User: What is the target, and where is the site?

Reply: It is a DUF2007 domain-containing protein from Eubacteriales, possibly just one domain of it. The site spans a helix face, the strand and loop before it, a second loop and the C-terminal end.

User: Here is the target: MDKLVTLRTFFDATEAHIIKSLLESEGIKAHLLDEHSATYVYSPITIGGIRLVVHQSDIEAAKEILSSMD

And the starting antibody Fv: VH: QVQLVQSGAEVKKPGASVKVSCKASGYSNLYRYINWVRQAPGQGLEWMGWIFPKLGITNYAQKVQGRVTMTADTSTSTAYMDLRSLRSDDTAVYYCARSSLAFFITPSDYDFVWGQGTTVTVSS VL: DIVMTQTPLSLSVTPGQPASISCKSSQSLVYSNGRSALYWYLQKPGQPPQLLIYEASNRASGVPDRFSGSGSGTDFTLKISRVEAEDVGIYYCMQGMYSSYTFGQGTKVEIK

The two are predicted to dock like this:
């Protein structure tokens, strides 16, 4: 089962988009969900942040890419 | 230790362009913002924008939007700030400054790493 | 754009006396997780700025405990409990909301 899982939560939309773009440049499909997102929810989710999600099968590759940025 | 070394002072006439370089030594700046901040004589600091070198993504301050282009050469760890259509009020010291994404910040990463500054003088 | 307003713009202090600098923003600098995108810098003559306070109230590494930051929302304060000769320079607040930065006008601190 290849469900979407949260990799990180952001409170800065600019950084969220940069990290999403970085993952996509490495071949990892990623999505941003926020409290007002129309992509998966028609009503707001009141979580106070932006969730970067990837497929569960990609989570380890995504983590490896993010750790290499240090 | 990361150090940022900038190109030398420039004297320009109104209407010209200037390109200031900022070379990082020690470590790659691929995954860090390279900011440009200027300071006119006797004036305060003014943030001009940043580049994220890995992806070439830029974010410009509205005051300089349309006149500035920020680029990076990842193979030489060098960032560039090109300011066009220069006016006398562009006379300033121009700093490059490395900052981390808030996503990766550790206590030691909160401070910017500053270059030494590049004086640009625009006079007729 | 977020406007940052510092007061006073100039401050003359007897050594050993306290100093206080106010910084007001045109918009809230607090994210929904409670963190503030507000920073204080000191620029000494002929030098680039150096960080004093990050996220409104945290002292940067090596900054003496006579410096303290406070405030939330749109109103922020930097305090120096006892001004020393080495504290002379121009103090800036800076906002960093959404990875865009704006400095206040600066406050020049002098010893009288």
């Amino acid at each position: 089962m290849d469900k979407l899982v949260t990799l990180r939560t952001f409170f800065d939309a600019t950084e969220a988009h940069i990290i999403k773009s970085l993952l996509e440049s490495e071949g990892i499909k990623a999505h941003l969900l926020d409290e007002h997102s129309a992509t998966y929810v028609y009503s707001p989710i009141t979580i106070g942040g932006i969730r970067l999600v990837v497929h569960q099968s990609d989570i380890e590759a995504a983590k490896e890419i993010l750790s290499s940025m240090d | 230790q990361v150090q940022l070394v900038q190109s030398g002072a420039e004297v320009k006439k109104p209407g010209a362009s200037v390109k200031v370089s900022c070379k990082a030594s020690g470590y790659s700046n691929l995954y860090r913002y390279i900011n440009w901040v200027r300071q006119a004589p006797g004036q305060g600091l003014e943030w001009m924008g940043w580049i994220f070198p890995k992806l070439g993504i830029t974010n410009y301050a509205q005051k300089v939007q349309g006149r500035v282009t920020m680029t990076a050469d990842t193979s030489t760890s060098t960032a560039y700030m090109d300011l066009r259509s220069l006016r006398s009020d562009d006379t300033a010291v121009y700093y490059c400054a490395r900052s981390s994404l808030a996503f990766f910040i550790t206590p030691s990463d909160y401070d910017f790493v500053w270059g030494q500054g590049t004086t640009v003088t625009v006079s007729s | 754009d977020i406007v940052m307003t510092q007061t006073p713009l100039s401050l003359s202090v007897t050594p050993g006396q306290p100093a206080s600098i106010s910084c007001k923003s045109s918009q809230s600098l607090v994210y929904s997780n409670g963190r503030s995108a507000l920073y204080w810098y000191l620029q000494k003559p002929g030098q680039p700025p150096q960080l004093l306070i990050y996220e409104a109230s945290n002292r940067a590494s090596g900054v003496p405990d006579r410096f303290s930051g406070s405030g939330s929302g749109t109103d922020f304060t930097l305090k120096i409990s006892r001004v020393e000769a080495e504290d002379v320079g121009i103090y800036y607040c800076m906002q960093g909301m959404y990875s865009s930065y704006t400095f206040g006008q600066g406050t020049k601190v002098e010893i009288k």

How should I read your answers?

Reply: Every structure and binding verdict here is computed, not measured. H: and L: mark the binder's heavy and light chains, each numbered sequentially, and unprefixed residues are the target's. Each trial is built on and compared with the incumbent, the best design so far.

User: The first trial is H:Y33R. What happens to binding?

Reply: It is predicted to decrease. In CDR-H1, H:Y33 rests against I18, whereas arginine only grazes I18 and E15. CDR-H3 also loses some of its hold on E15. A flexible, charged side chain probably covers the isoleucine less well than a ring does.

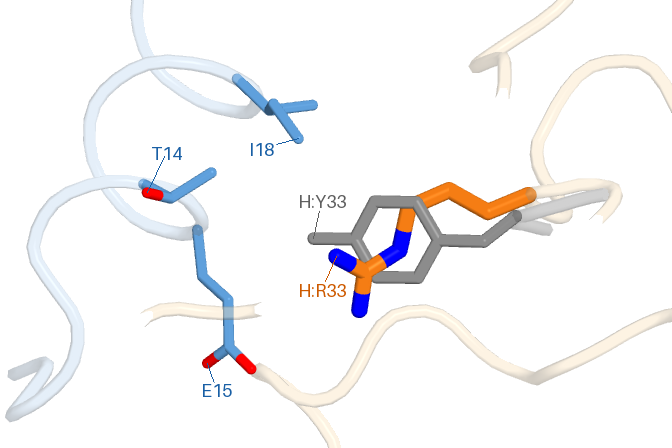
H:Y33R near T14, E15 and I18, with the old side chain gray, the new one orange and target residues blue. Each close-up shows one of several predicted models, with close polar atoms joined by dashes; the text goes by what most predictions agree on, which may be fewer bonds.

User: Is H:F103G a stronger or weaker binder than the incumbent?

Reply: Much weaker, by prediction. This CDR-H3 ring lies against R8 and F10. Glycine keeps the backbone hydrogen bond to E15 but leaves that strand uncovered, which likely matters in this background. The bond from L:Y98 to T14 also goes.

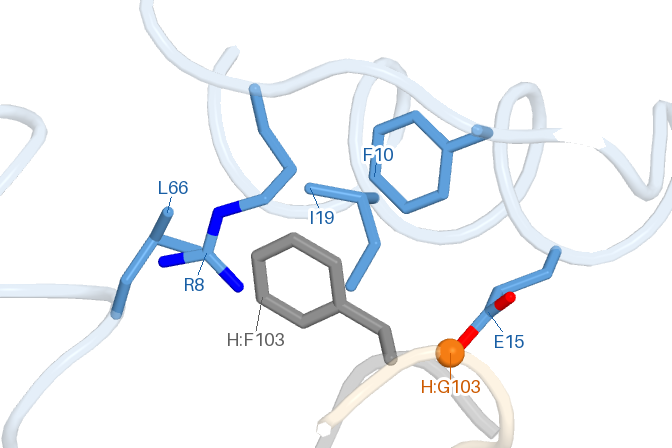
H:F103G with R8, F10, E15 and I19.

User: Predict the effect of H:L101N on complex formation.

Reply: It is predicted to be disfavoured. H:L101 nestles against E15 and I19, while the polar asparagine finds no lasting contact. The backbone bonds from H:A102 and H:F103 to E15 vanish too, suggesting that leucine helps seat CDR-H3.

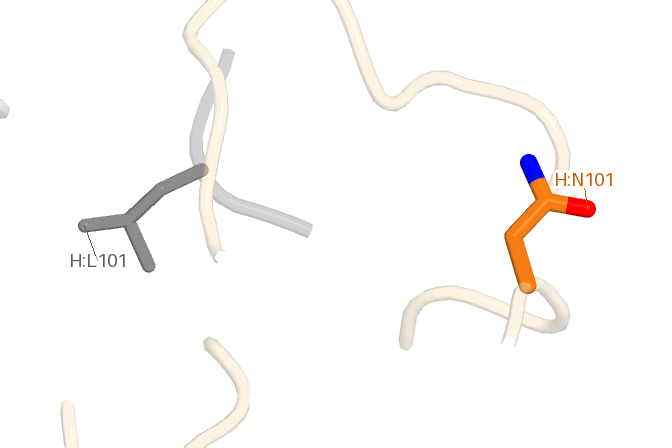
H:L101N, with the old binder laid onto the new pose and no target residue near enough to draw.

User: Would ordering H:L55I+H:L101R+L:S99R give me a better binder?

Reply: No, a far worse one is predicted. In the incumbent, H:L55 in CDR-H2 meets S21 and L22, H:L101 meets E15 and I19, and L:S99 in CDR-L3 hydrogen-bonds to D12. The variant cannot be placed reliably, so its contacts are unknown and no single swap can be blamed.

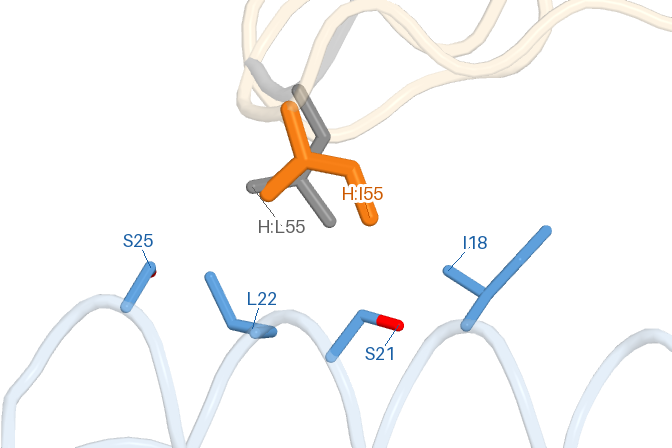
H:L55I with I18, S21, L22 and S25.

User: What happens to binding with H:L101Y?

Reply: It is expected to fall. Like asparagine, tyrosine loses leucine's contacts with E15 and I19, along with the neighbouring backbone bonds to E15. Since a small amide and a large ring both fall short, the position seems to suit leucine's shape as well as its nonpolar character.

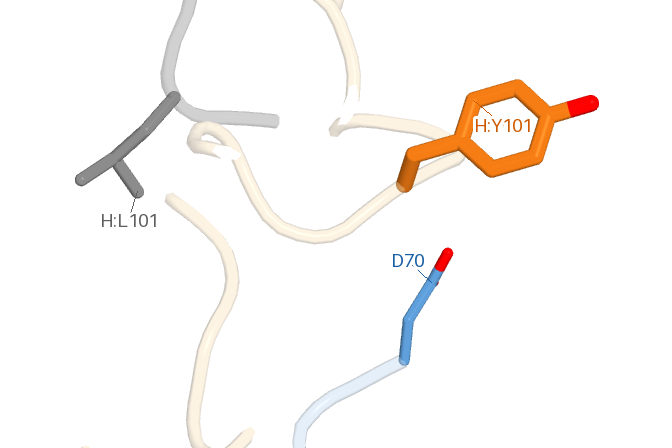
H:L101Y with D70, the old binder laid onto the new pose.

User: Is H:Y31W+H:A102V+L:Y98F stronger or weaker?

Reply: Far weaker, as modelled. Tryptophan keeps the contacts of H:Y31 with L22 and M69. Valine loses the backbone bond from H:A102 to E15, and L:F98 keeps its bond to T14 but no longer leans on D12. H:L101 also leaves I19. Branching at H:102 might distort the loop, but that swap is not isolated.

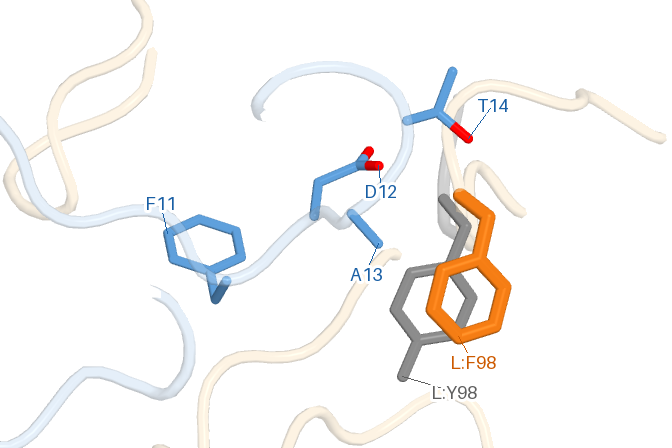
L:Y98F with F11, D12, A13 and T14.

User: How does H:Y33F+H:F103G+H:F104I affect complex formation?

Reply: The prediction disfavours it. H:F33 still covers I18, but H:G103 and H:I104 merely brush E15, where the CDR-H3 rings reached R8, F10, I19 and M69. New light-chain hydrogen bonds to D12 apparently cannot make up for that lost coverage.

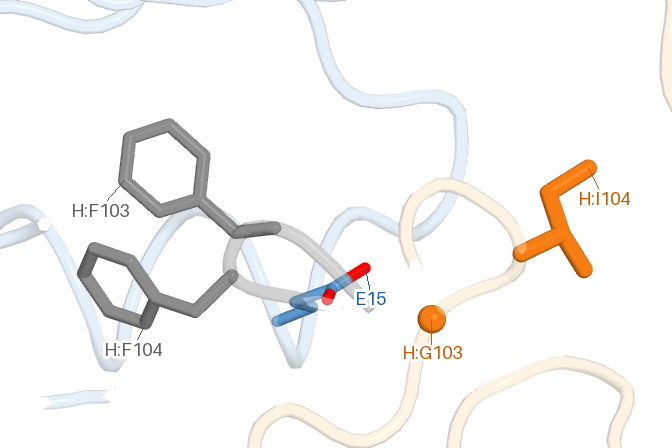
H:F104I and H:F103G with E15, the old binder laid onto the new pose.

User: Would H:Y31D+H:L55R+H:F104L give me a better binder?

Reply: No, the prediction is much worse, with no trustworthy binding arrangement. The original residues together cover I19, S21, L22 and M69. Putting charges against this largely nonpolar surface is a plausible cost, though the swaps cannot be separated.

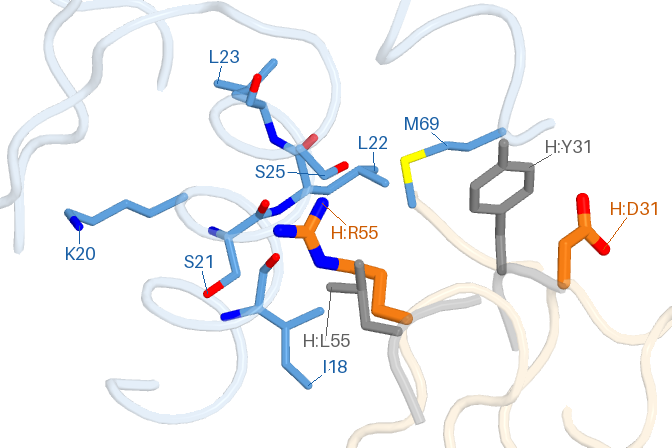
H:L55R and H:Y31D near S21, L22 and M69, the variant laid onto the earlier design's pose.

User: If I introduce H:F52L, what happens to binding?

Reply: It is predicted to drop sharply. H:F52 in CDR-H2 presses against I18, which leucine hardly reaches, and L:Y98 and L:S99 lose their contacts with T14. Being nonpolar seems insufficient here: the broad ring may help position the whole Fv.

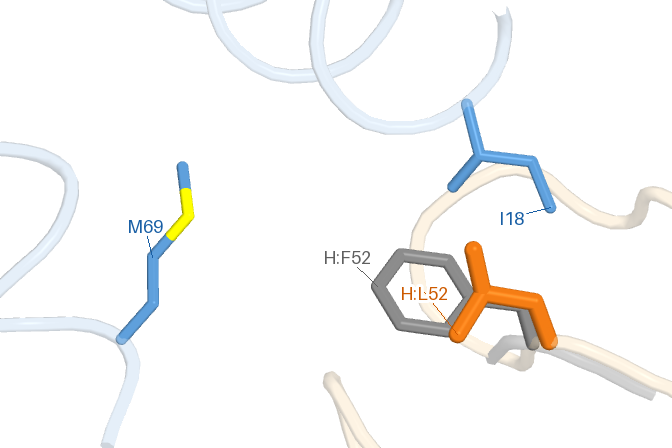
H:F52L with I18 and M69.

User: Is H:L55F+H:F104H+L:S32H stronger or weaker than the incumbent?

Reply: Much weaker, computationally. H:F55 retains S21 and L22. H:H104 gives up I19 and M69 for a backbone bond to E15, while H:A102 and H:F103 lose theirs. In CDR-L1, L:H32 leaves G48 and only skims I47. The disturbed CDR-H3 is a likely contributor, though no swap is tested alone.

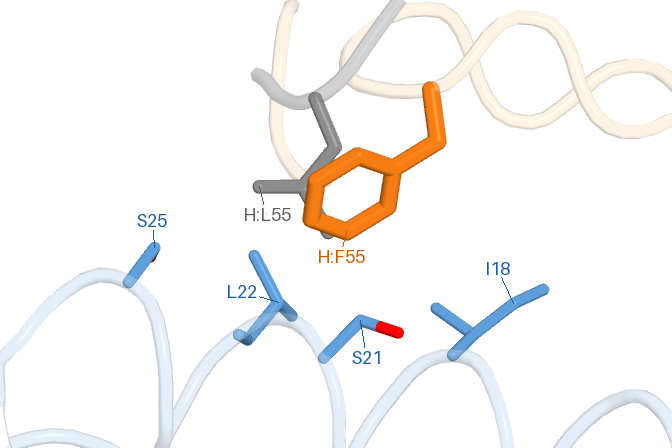
H:L55F with I18, S21, L22 and S25.

User: Predict the effect of H:A102K on complex formation.

Reply: It is predicted to be favoured, and this variant becomes the incumbent. Alanine offers just a backbone bond to E15. Lysine keeps it, lays its side chain along F11 and E15, and forms a salt bridge with D12. L:Y31 gains a hydrogen bond to D12 as well. A long, unbranched, positive side chain appears to suit this acidic spot with its neighbouring ring.

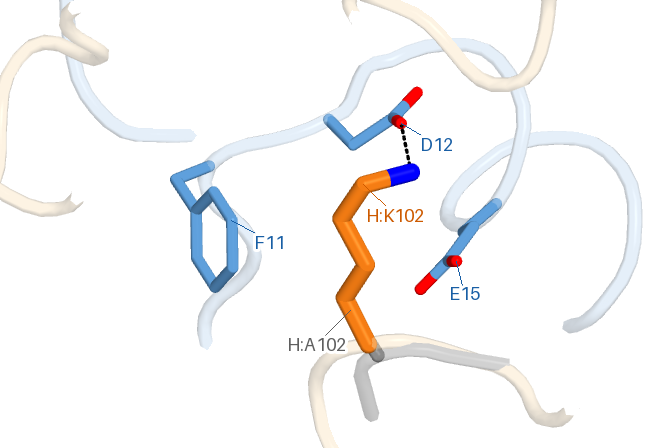
H:A102K with F11, D12 and E15.

User: Would H:K54R+L:Y98D+L:S99A give me a better binder?

Reply: No, an equivalent one is predicted, so the incumbent stays. In CDR-H2, arginine keeps the contact with L22 and salt bridge with E26 that lysine makes in the incumbent, and adds a hydrogen bond to S25. L:D98 gains a backbone bond to D12 but brings a like charge near it and leaves I45, while L:A99 loses serine's bonds to D12. Gains and losses may cancel.

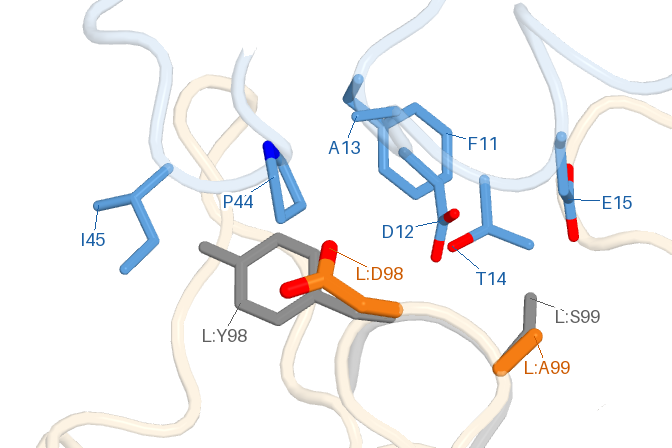
L:Y98D and L:S99A with D12, T14 and I45.

User: What happens to binding with H:F52D+H:F103I+L:R35Q?

Reply: A steep decrease is predicted, and the model settles on no dependable pose. In the incumbent, H:F52 covers I18, H:F103 covers F10 and I19, and L:R35 lies against F11. Aspartate is probably a poor partner for I18, in keeping with the cost of losing that ring earlier, but the other swaps may contribute.

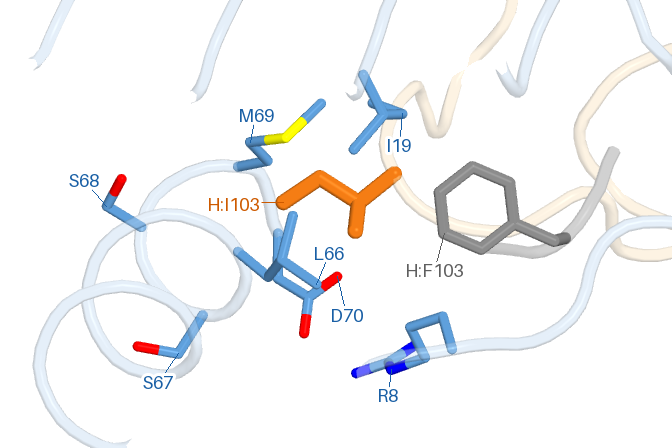
H:F103I with R8, I19 and M69, the variant laid onto the earlier design's pose.

User: Is H:K54R+H:S100P+H:F103G stronger or weaker?

Reply: Stronger, by prediction, so all three swaps join H:A102K in the incumbent. H:R54 again adds a bond to S25. H:P100 has no stable target contact, where serine just grazed E15. H:G103 gives up the ring's contacts with F10 and I19, but its backbone now bonds to R8 as well as E15. H:F104 picks up R8 and I19, and H:I57 reaches I18, although H:L101 leaves I19.

The same glycine is very costly alone in the starting design. Here proline may reshape the loop so that H:F104 fills in, but no swap can take individual credit.

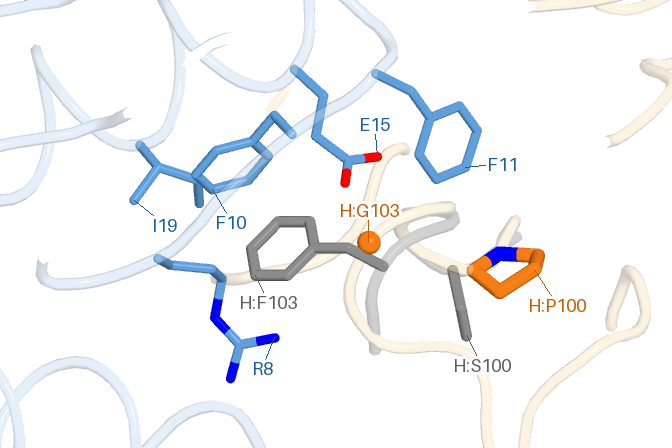
H:F103G and H:S100P with R8, F10, E15 and I19.

User: How does H:S28N affect complex formation?

Reply: It is predicted to leave it essentially unaffected, so the incumbent stays. This CDR-H1 serine has no persistent contact, while asparagine touches M69 and D70 and hydrogen-bonds to their backbone. H:R54 loses its bond to S25. That loss may offset the gain, or bonds to a chain end may be worth little.

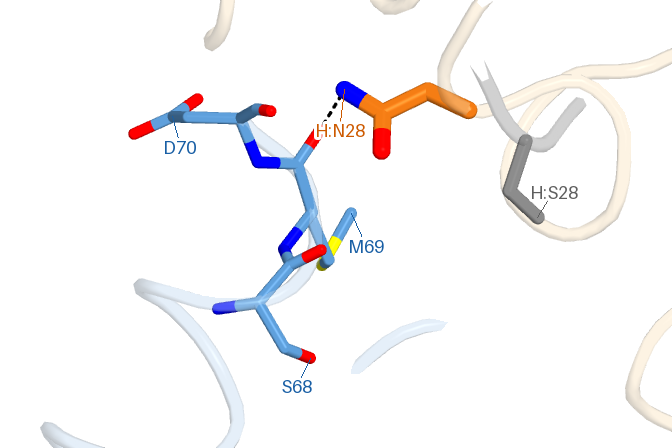
H:S28N with S68, M69 and D70.

User: Would ordering H:F104I give me a better binder?

Reply: No, a worse one is expected. In the incumbent, H:F104 spans R8, F10, I19 and M69. Isoleucine keeps I19 and M69 but misses the strand. With glycine next door, this ring is probably needed to bridge strand and helices.

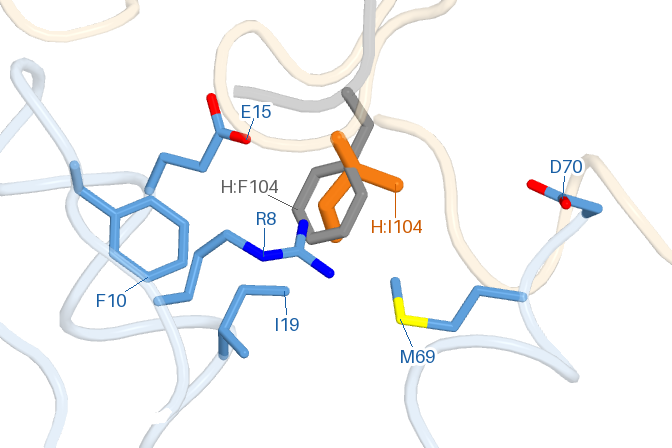
H:F104I with R8, F10, I19 and M69.

User: What happens to binding with L:Y31E?

Reply: It is predicted to stay put, and the swap is not kept. L:Y31 in CDR-L1 touches F11 and hydrogen-bonds to D12. Glutamate still touches F11, but loses the bond and puts a negative charge near D12. Contacts shift elsewhere, with H:Y33 bonding to E15 and H:L101 regaining I19, but they do not clearly explain the tolerance.

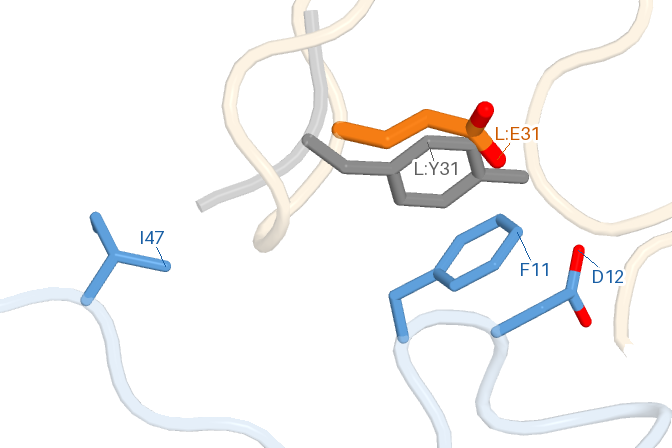
L:Y31E with F11, D12 and I47.

User: Which design is best overall?

Reply: The one carrying H:K54R+H:S100P+H:A102K+H:F103G, which is predicted to bind better than the start and has a confidently modelled interface. Its sequence is: VH: QVQLVQSGAEVKKPGASVKVSCKASGYSNLYRYINWVRQAPGQGLEWMGWIFPRLGITNYAQKVQGRVTMTADTSTSTAYMDLRSLRSDDTAVYYCARSPLKGFITPSDYDFVWGQGTTVTVSS VL: DIVMTQTPLSLSVTPGQPASISCKSSQSLVYSNGRSALYWYLQKPGQPPQLLIYEASNRASGVPDRFSGSGSGTDFTLKISRVEAEDVGIYYCMQGMYSSYTFGQGTKVEIK

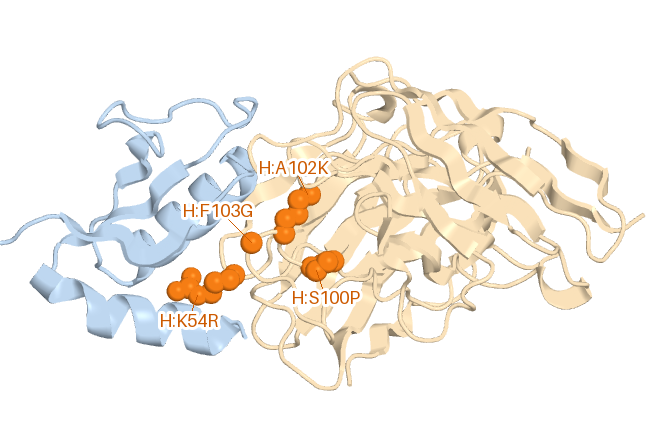
The whole final complex, with the target pale blue, the binder pale orange and side chains that differ from the start as orange spheres.

User: What does this target want from a binder?

Reply: The predictions favour nonpolar cover for the helix face: rings at H:33 and H:52 against I18, and leucine at H:101 to seat CDR-H3. They also favour a ring over the R8 and F10 strand, supplied by H:F103 at the start and H:F104 in the best design. That design retains H:Y31 and H:L55 around L22, though neither is tested alone.

Among polar contacts, they favour CDR-H3 backbone bonds to E15 and lysine at H:102 to pair with D12. Lysine or arginine at H:54 can pair with E26. H:28 and L:31 tolerate the swaps tried without predicted gain.

They argue against shrinking the H:52 or H:104 ring, replacing H:L101 with asparagine or tyrosine, placing charge against I18, and removing the H:103 ring unless a neighbour takes over its role.